Substitutions in a nanobody directed at a Bacillota carrier domain

The target is a carrier domain-containing protein from Bacillota, possibly a single domain of it, with the sequence: MQDLLQELESHIRTRYEIEEDDDDFTVDVHLFDYGYIDSIGATALIAHIEKTYGIAVTNQDLMLYPMNTVREIATFIHTKKGA

The site combines loops bearing aromatic and acidic residues with an adjoining, largely nonpolar helical surface. The binder is a 126-residue nanobody that starts as: EVQLLESGGGLVQPGGSLRLSCAASGFSISRYTMSWVRQAPGKGPEWVSGIYGRGSKTYYADSVQGRFTISRDNSKNTLYLQMNSLRAEDTAVYYCARVEFTLAGLVLGLPPKISRGQGTLVTVSS

Folding the sequences together gives this model.
């Protein structure tokens, strides 16, 4: 879990150009309400998750599991891989 | 408890100005996309303007571009709409809204969740 949080945090920081000194970016910040990631970025994030972690993110998964923070995304991935 | 309280509406002549305020409680406006929505008598709601949490980027409907300015004061947890060069067609109840996006909604094309107050009436009459 801790390694997964670090991997996702690092990827999102790099991909969406979030500065290392951006104190607002944490594993618990709401990525979409706050505006770090837009709709195009959201689609790209799902593609990254599916490719990197070898899991499917279905429409049903999107409706059932919150995935709006780094921690929530990591929890989802962990659940899918550890089930 | 999340609350939004709009104020500053009233009667104004065409060409005049008003500044609307929205006092927020129960959450920080700096963490959300905030917006103004209006509803004219007998019409459906119309989106007016929005401001992102990150970087304070602003957006406006074409009908108000250049006349209205959205802003916020994070220290007072208050959203503002400066309305200049008012026209009769700007007559409406104006609502302050908190807009909530989700990964699911953005990917699936679902409308965002909107929380709004009771509104403040703006009447522009010649």
């Amino acid at each position: 879990m801790q390694d997964l949080l670090q991997e996702l945090e690092s990827h999102i920081r790099t991909r969406y150009e979030i500065e290392e000194d951006d104190d607002d970016f944490t594993v618990d910040v709401h990525l979409f309400d706050y505006g770090y990631i837009d709709s195009i970025g959201a689609t790209a994030l799902i593609a990254h998750i599916e490719k990197t972690y070898g899991i499917a993110v279905t429409n049903q998964d999107l409706m059932l599991y919150p995935m709006n923070t780094v921690r929530e995304i990591a929890t989802f991935i962990h659940t899918k891989k550890g089930a | 408890e999340v609350q939004l309280l709009e104020s500053g509406g009233g009667l104004v002549q065409p060409g005049g100005s008003l500044r609307l305020s929205c006092a927020a409680s129960g959450f920080s406006i700096s963490r959300y996309t905030m917006s103004w929505v209006r509803q004219a008598p007998g019409k459906g709601p119309e989106w007016v303007s929005g401001i992102y949490g990150r970087g304070s980027k602003t957006y406006y409907a074409d009908s108000v571009q250049g006349r209205f300015t959205i802003s916020r004061d994070n220290s007072k947890n208050t959203l503002y709409l400066q309305m200049n060069s008012l026209r009769a067609e700007d007559t409406a109840v104006y609502y302050c809204a908190r807009v909530e996006f989700t990964l699911a909604g953005l990917v699936l094309g679902l409308p965002p969740k909107i929380s709004r107050g009771q509104g403040t009436l703006v009447t522009v009459s010649s």

Residues are numbered sequentially along each chain, not by an antibody scheme. All structures and outcomes here are computed, and none is confirmed by experiment.

Round 1 makes p.Thr102Tyr and p.Ala104Met in CDR3, where the original residues rest against target Asn68 and Leu62, respectively. According to the prediction, the variant binds worse than the starting sequence, which remains the working design. No reliable pose emerges. Larger side chains may crowd the interface, but neither substitution can be blamed alone.

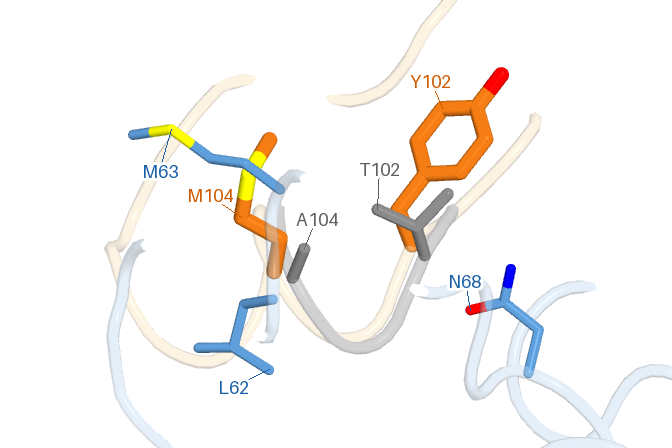
Binder p.Thr102Tyr and p.Ala104Met near target Leu62, Met63 and Asn68, with old side chains gray, new ones orange and target residues blue. Each close-up shows one of several predicted models, with close polar atoms joined by dashes; the discussion ignores those that don't recur across predictions.

Round 2 pairs p.Phe101Arg with p.Leu106Thr in CDR3. Both old side chains touch target Phe32, and the leucine also meets target Ser39 and Ala42. In terms of predicted binding, the pair is a step backward. The complex is too uncertain to read, though polar replacements plausibly suit the target's aromatic ring poorly.

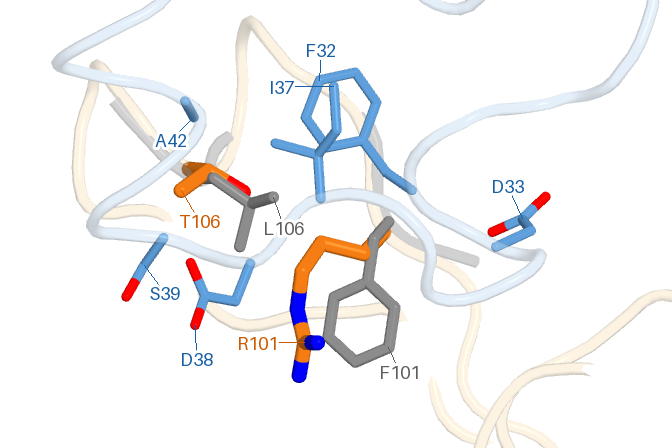
Binder p.Phe101Arg and p.Leu106Thr near target Phe32, Ser39 and Ala42.

Round 3 introduces p.Ser28Thr and p.Thr33Ile in CDR1. The serine has no consistent partner, while the threonine shares a backbone hydrogen bond with target Asp33. The pair is of interest because it is predicted to impair binding. With no dependable placement of the nanobody, contacts cannot explain why.

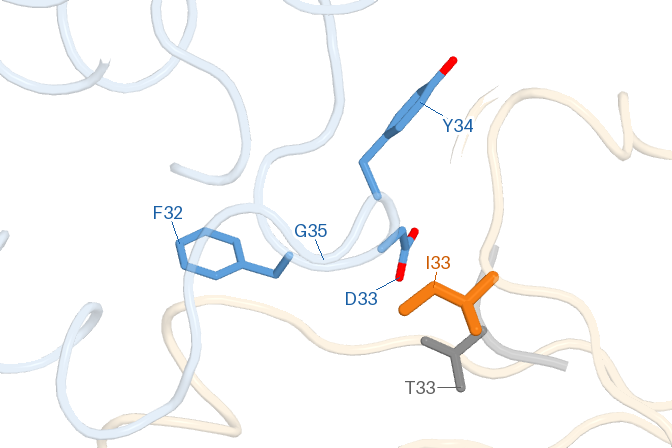
Binder p.Thr33Ile near target Asp33 and Tyr34.

Round 4 combines p.Arg54Leu in CDR2 with p.Leu108Tyr in CDR3. The arginine lies against target Tyr34, Gly35 and Tyr36, and the original leucine against target Asn59, Leu62 and Met63. The variant is predicted to bind worse than the working design. Its pose is unresolved, and either patch could account for the loss.

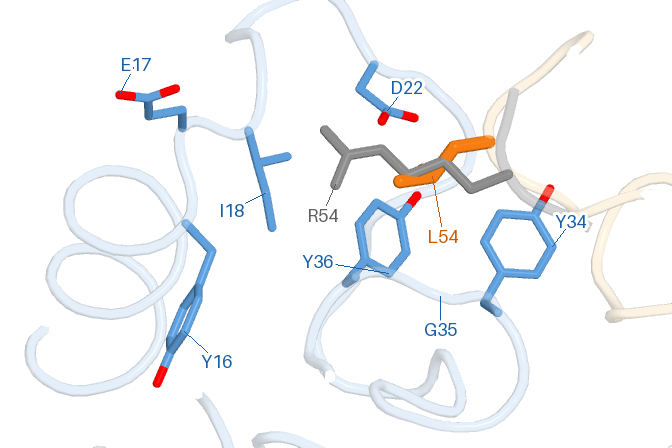
Binder p.Arg54Leu near target Tyr34, Gly35 and Tyr36.

Round 5 joins p.Gly53Tyr in CDR2 to p.Phe101Arg. The glycine grazes target Tyr34, while the phenylalanine contacts target Phe32 and hydrogen bonds through its backbone to target His30 and Asp33. For modelled binding, this is a setback. No trustworthy pose results, leaving added bulk and added charge as possible causes.

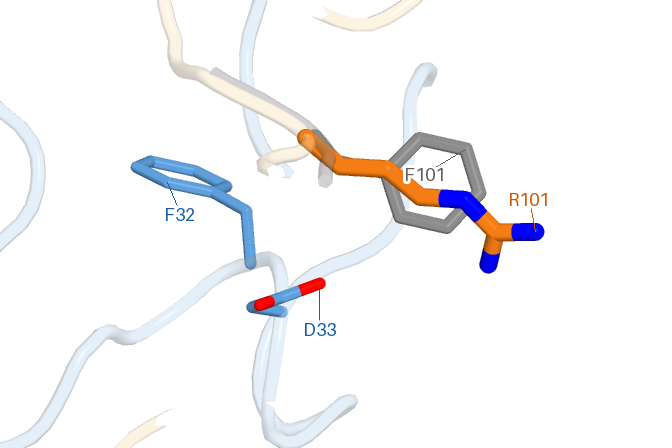
Binder p.Phe101Arg near target Phe32 and Asp33.

Round 6 makes p.Arg54Tyr alone. The arginine covers target Tyr34, Gly35 and Tyr36 and shares a backbone hydrogen bond with the first of these. The substitution merits attention because it improves predicted binding, and it enters the working design. Tyrosine keeps the same partners and the same bond, so the gain may come from a rigid ring fitting this aromatic loop better than a flexible, charged chain.

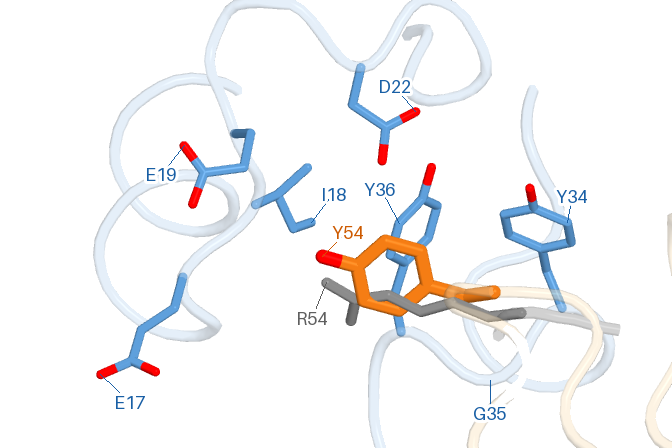
Binder p.Arg54Tyr near target Tyr34, Gly35 and Tyr36.

Round 7 applies p.Tyr54Ala to the ring now lying on those three target residues. By the prediction, the variant binds worse than the working design, so tyrosine stays. Alanine retains the backbone bond and touches target Tyr34 and Tyr36 but loses Gly35, suggesting that side-chain coverage of the loop matters.

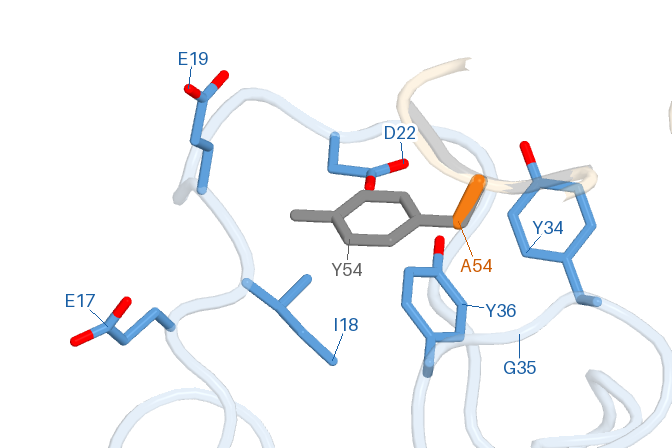
Binder p.Tyr54Ala near target Tyr34, Gly35 and Tyr36.

Round 8 brings p.Lys57Arg in CDR2 and p.Leu103Ile in CDR3. The lysine has no stable contact, whereas the leucine sits among target Phe32, Ala42, Ile46, Leu62 and Met67. In terms of predicted binding, the pair is neither a gain nor a loss, and it is not kept. The arginine finds no steady partner either. Isoleucine gives up target Ala42 and Leu62 but preserves the other contacts and a backbone hydrogen bond to target Asn68, which may be enough in this hydrophobic pocket.

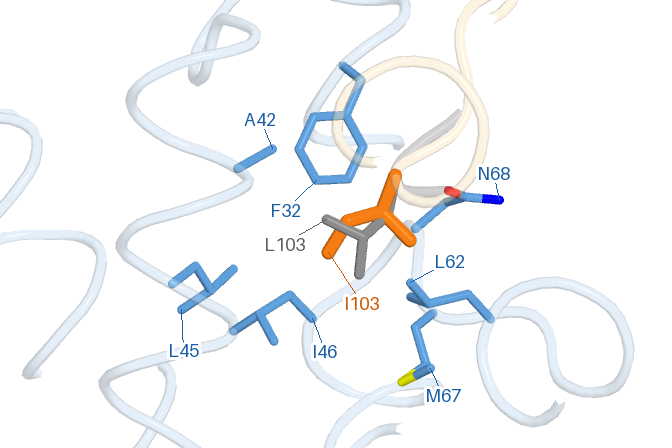
Binder p.Leu103Ile near target Phe32, Ile46, Leu62 and Met67.

Round 9 makes p.Arg31Lys in CDR1 and p.Tyr52Lys in CDR2. The arginine forms a salt bridge with target Asp24 and leans on target Tyr34, which the binder tyrosine only brushes. The pair is notable for improving computed binding, and both substitutions are carried forward. The salt bridge disappears, with binder Lys31 lightly touching target Asp33 and Tyr34, and binder Lys52 skimming target Tyr34 and Gly35. These contacts do not explain the gain, although extra positive charge may suit the acidic target.

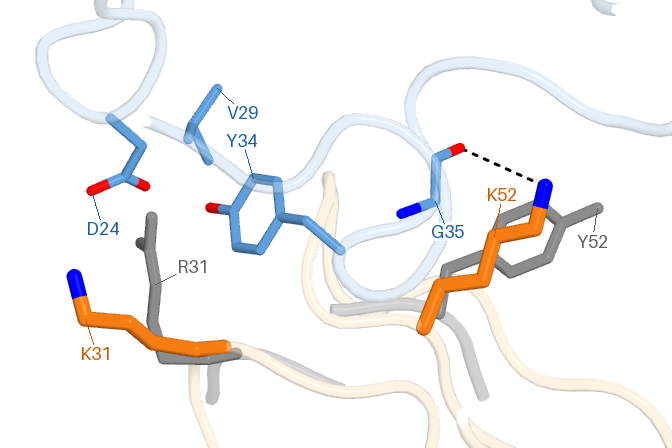
Binder p.Arg31Lys and p.Tyr52Lys near target Asp24, Tyr34 and Gly35.

Round 10 introduces p.Lys31Leu and p.Tyr32Thr in CDR1. The lysine grazes target Asp33 and Tyr34, and the tyrosine rests on that aspartate. According to the prediction, the variant binds far worse than the working design. It has no credible pose. Losing either a positive charge or a ring beside the aspartate could contribute.

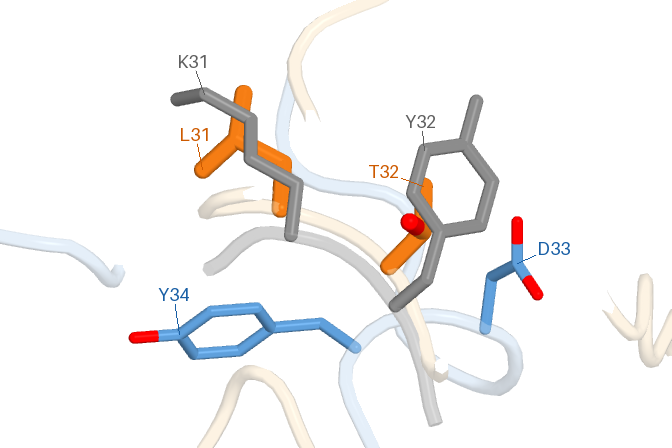
Binder p.Lys31Leu and p.Tyr32Thr near target Asp33 and Tyr34.

Round 11 combines p.Gly53Ala with p.Tyr54Arg. Both old residues now share backbone hydrogen bonds with target Tyr34, and the tyrosine covers the target loop from there to Tyr36. For expected binding, the pair is a step backward. Alanine touches target Tyr34 but lacks the bond, while arginine keeps the tyrosine's contacts and adds a hydrogen bond to the backbone of target Glu17. That addition apparently fails to offset losing the ring, the glycine's bond, or both.

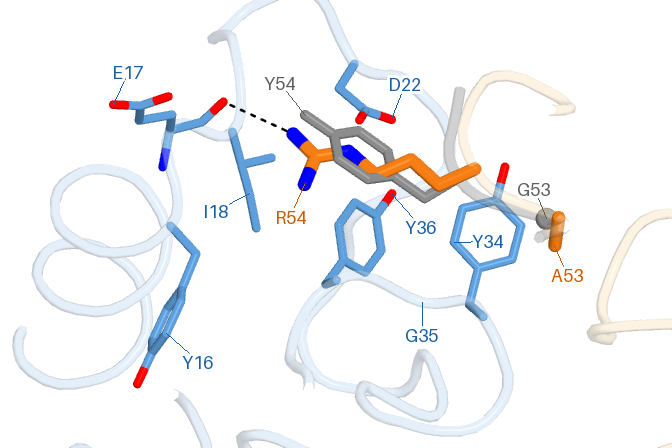
Binder p.Gly53Ala and p.Tyr54Arg near target Glu17, Tyr34 and Tyr36.

Round 12 pairs p.Lys31Thr with p.Tyr54Arg, replacing the lysine at the edge of target Asp33 and Tyr34 and the ring on target Tyr34, Gly35 and Tyr36. The pair deserves a look because it greatly impairs predicted binding. New contacts cannot be assigned. The result fits the earlier preference for tyrosine over arginine, but the threonine's share is unknown.

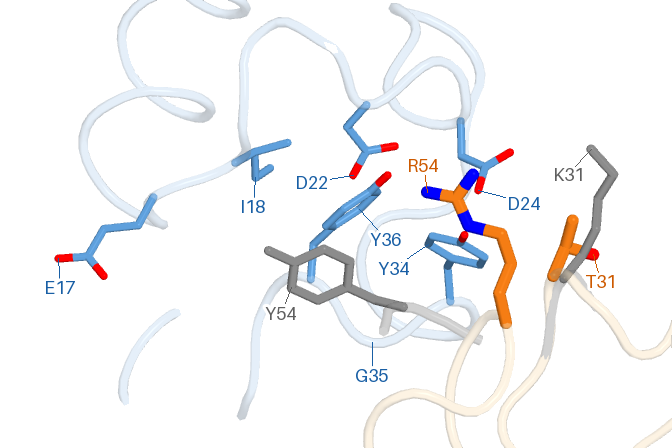
Binder p.Lys31Thr and p.Tyr54Arg, laid onto the earlier design's pose, near target Asp24, Tyr34 and Tyr36.

Round 13 makes p.Tyr54Leu and p.Thr102Asn. The tyrosine lies on the same target loop, and the threonine meets target Asn68. The variant is predicted to bind far worse than the working design. Its placement is uncertain. Leucine may be a poor stand-in for a flat ring, though the asparagine could also be responsible.

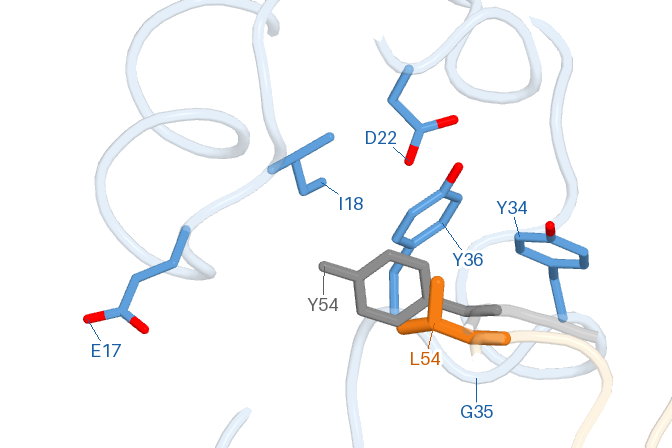
Binder p.Tyr54Leu near target Tyr34, Gly35 and Tyr36.

Round 14 tests p.Phe101Met alone, where the ring contacts target Phe32 and the backbone bonds to target His30 and Asp33. In terms of modelled binding, it is a loss relative to the working design. Methionine preserves all these contacts, so they offer no direct explanation. Ring-to-ring packing may serve better than a flexible nonpolar chain.

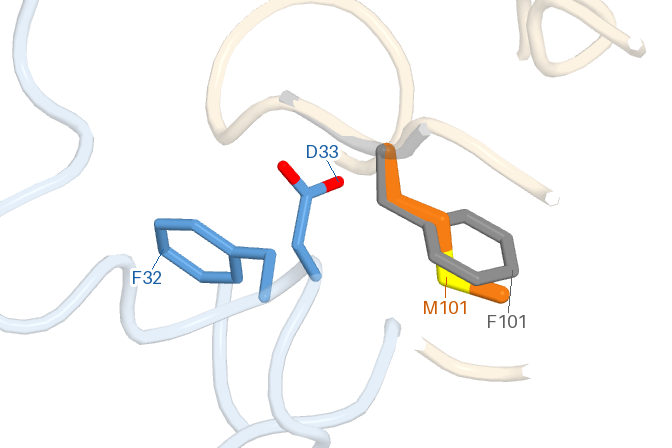
Binder p.Phe101Met near target Phe32 and Asp33.

Round 15 combines p.Leu103Ile with p.Leu106Phe. The first leucine occupies the hydrophobic pocket, and the second touches target Phe32, Ser39 and Ala42. The pair is of interest because it improves predicted binding, and both substitutions join the working design. Isoleucine again contacts target Phe32, Ile46 and Met67 and bonds to Asn68, while phenylalanine keeps its predecessor's partners and also reaches target Asp38. Since isoleucine was part of a neutral pair in round 8, the broader ring is a plausible contributor, but neither substitution is tested alone.

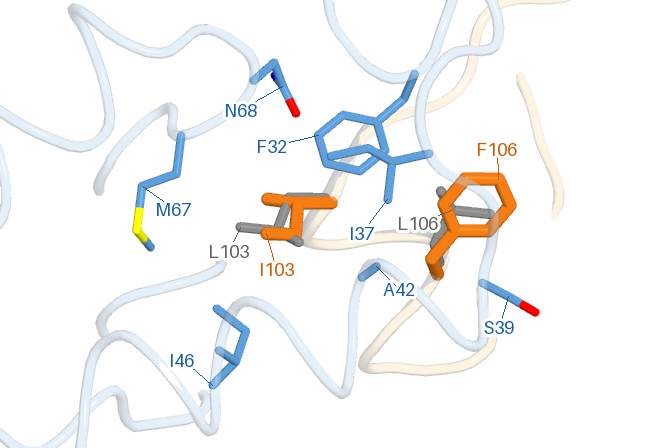
Binder p.Leu103Ile and p.Leu106Phe near target Phe32, Ser39, Ala42 and Ile46.

Round 16 introduces p.Thr33Val and p.Lys57Arg. The threonine now bonds to the backbone of target Asp33 through both its own backbone and its hydroxyl, while the lysine has no lasting partner. By the prediction, the variant binds worse than the working design. Valine keeps only the bond between backbones, and arginine remains unengaged. As valine resembles threonine in shape, the missing hydroxyl is the likeliest cause, though it is not isolated.

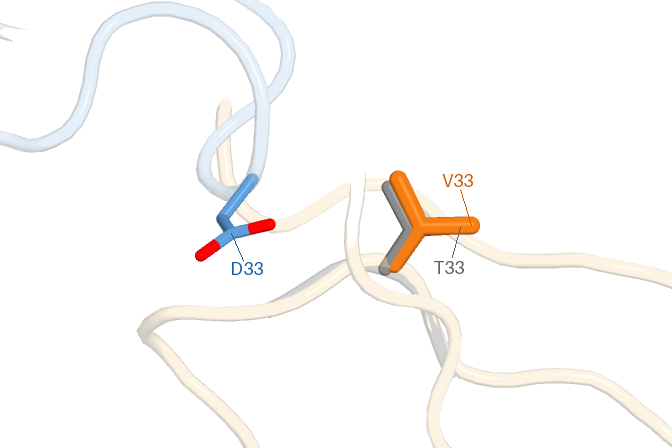
Binder p.Thr33Val near target Asp33.

Round 17 makes p.Ser30Ile in CDR1 and p.Leu108Tyr. The serine brushes target Tyr34, and the leucine rests on target Asn59, Leu62 and Met63. For predicted binding, this is a large step backward. No reliable complex emerges. Tyrosine may be too bulky for this helical patch, but here, as in round 4, it accompanies another substitution.

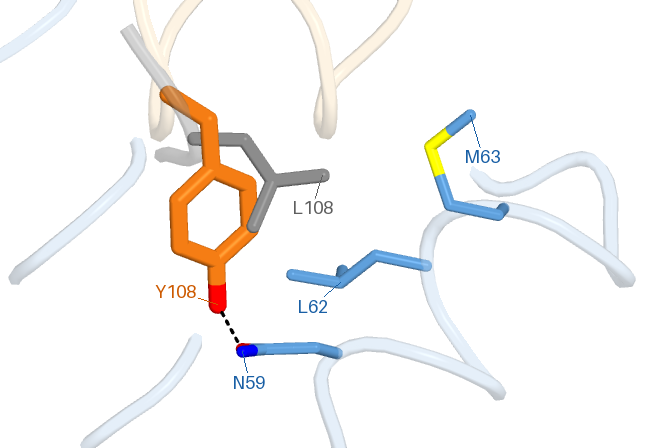
Binder p.Leu108Tyr near target Asn59, Leu62 and Met63.

The best design overall is that of round 15, carrying p.Arg31Lys, p.Tyr52Lys, p.Arg54Tyr, p.Leu103Ile and p.Leu106Phe. It is predicted to bind far better than the start, with moderate confidence in the modelled interface. Its sequence is: EVQLLESGGGLVQPGGSLRLSCAASGFSISKYTMSWVRQAPGKGPEWVSGIKGYGSKTYYADSVQGRFTISRDNSKNTLYLQMNSLRAEDTAVYYCARVEFTIAGFVLGLPPKISRGQGTLVTVSS

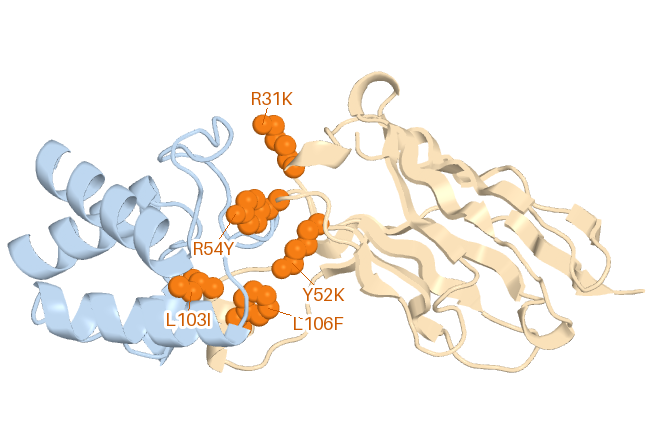
The final complex, with the target pale blue, the binder pale orange and side chains that differ from the start as orange spheres.

The predictions favor a binder that follows the target loop from Asp33 to Tyr36 with backbone hydrogen bonds, supplied by binder Thr33, Gly53 and Tyr54. Tyrosine is the preferred residue tried at binder position 54, and paired substitutions suggest keeping a hydroxyl at 33 and glycine at 53. Lysines at binder positions 31 and 52 are favored together, alongside binder Tyr32 resting on target Asp33.

In CDR3, the predictions favor nonpolar coverage of target Phe32 and the neighboring helices. This means phenylalanine at binder position 101, isoleucine or leucine at 103, and phenylalanine at 106 in company with that isoleucine, while binder Ala104, Val107 and Leu108 gather around target Leu62. They disfavor giving up the rings at binder positions 54 and 101. On the weaker evidence of paired substitutions, they also disfavor polar residues at 101 and 106, replacement of binder Thr102, and added bulk at 53, 104 and 108.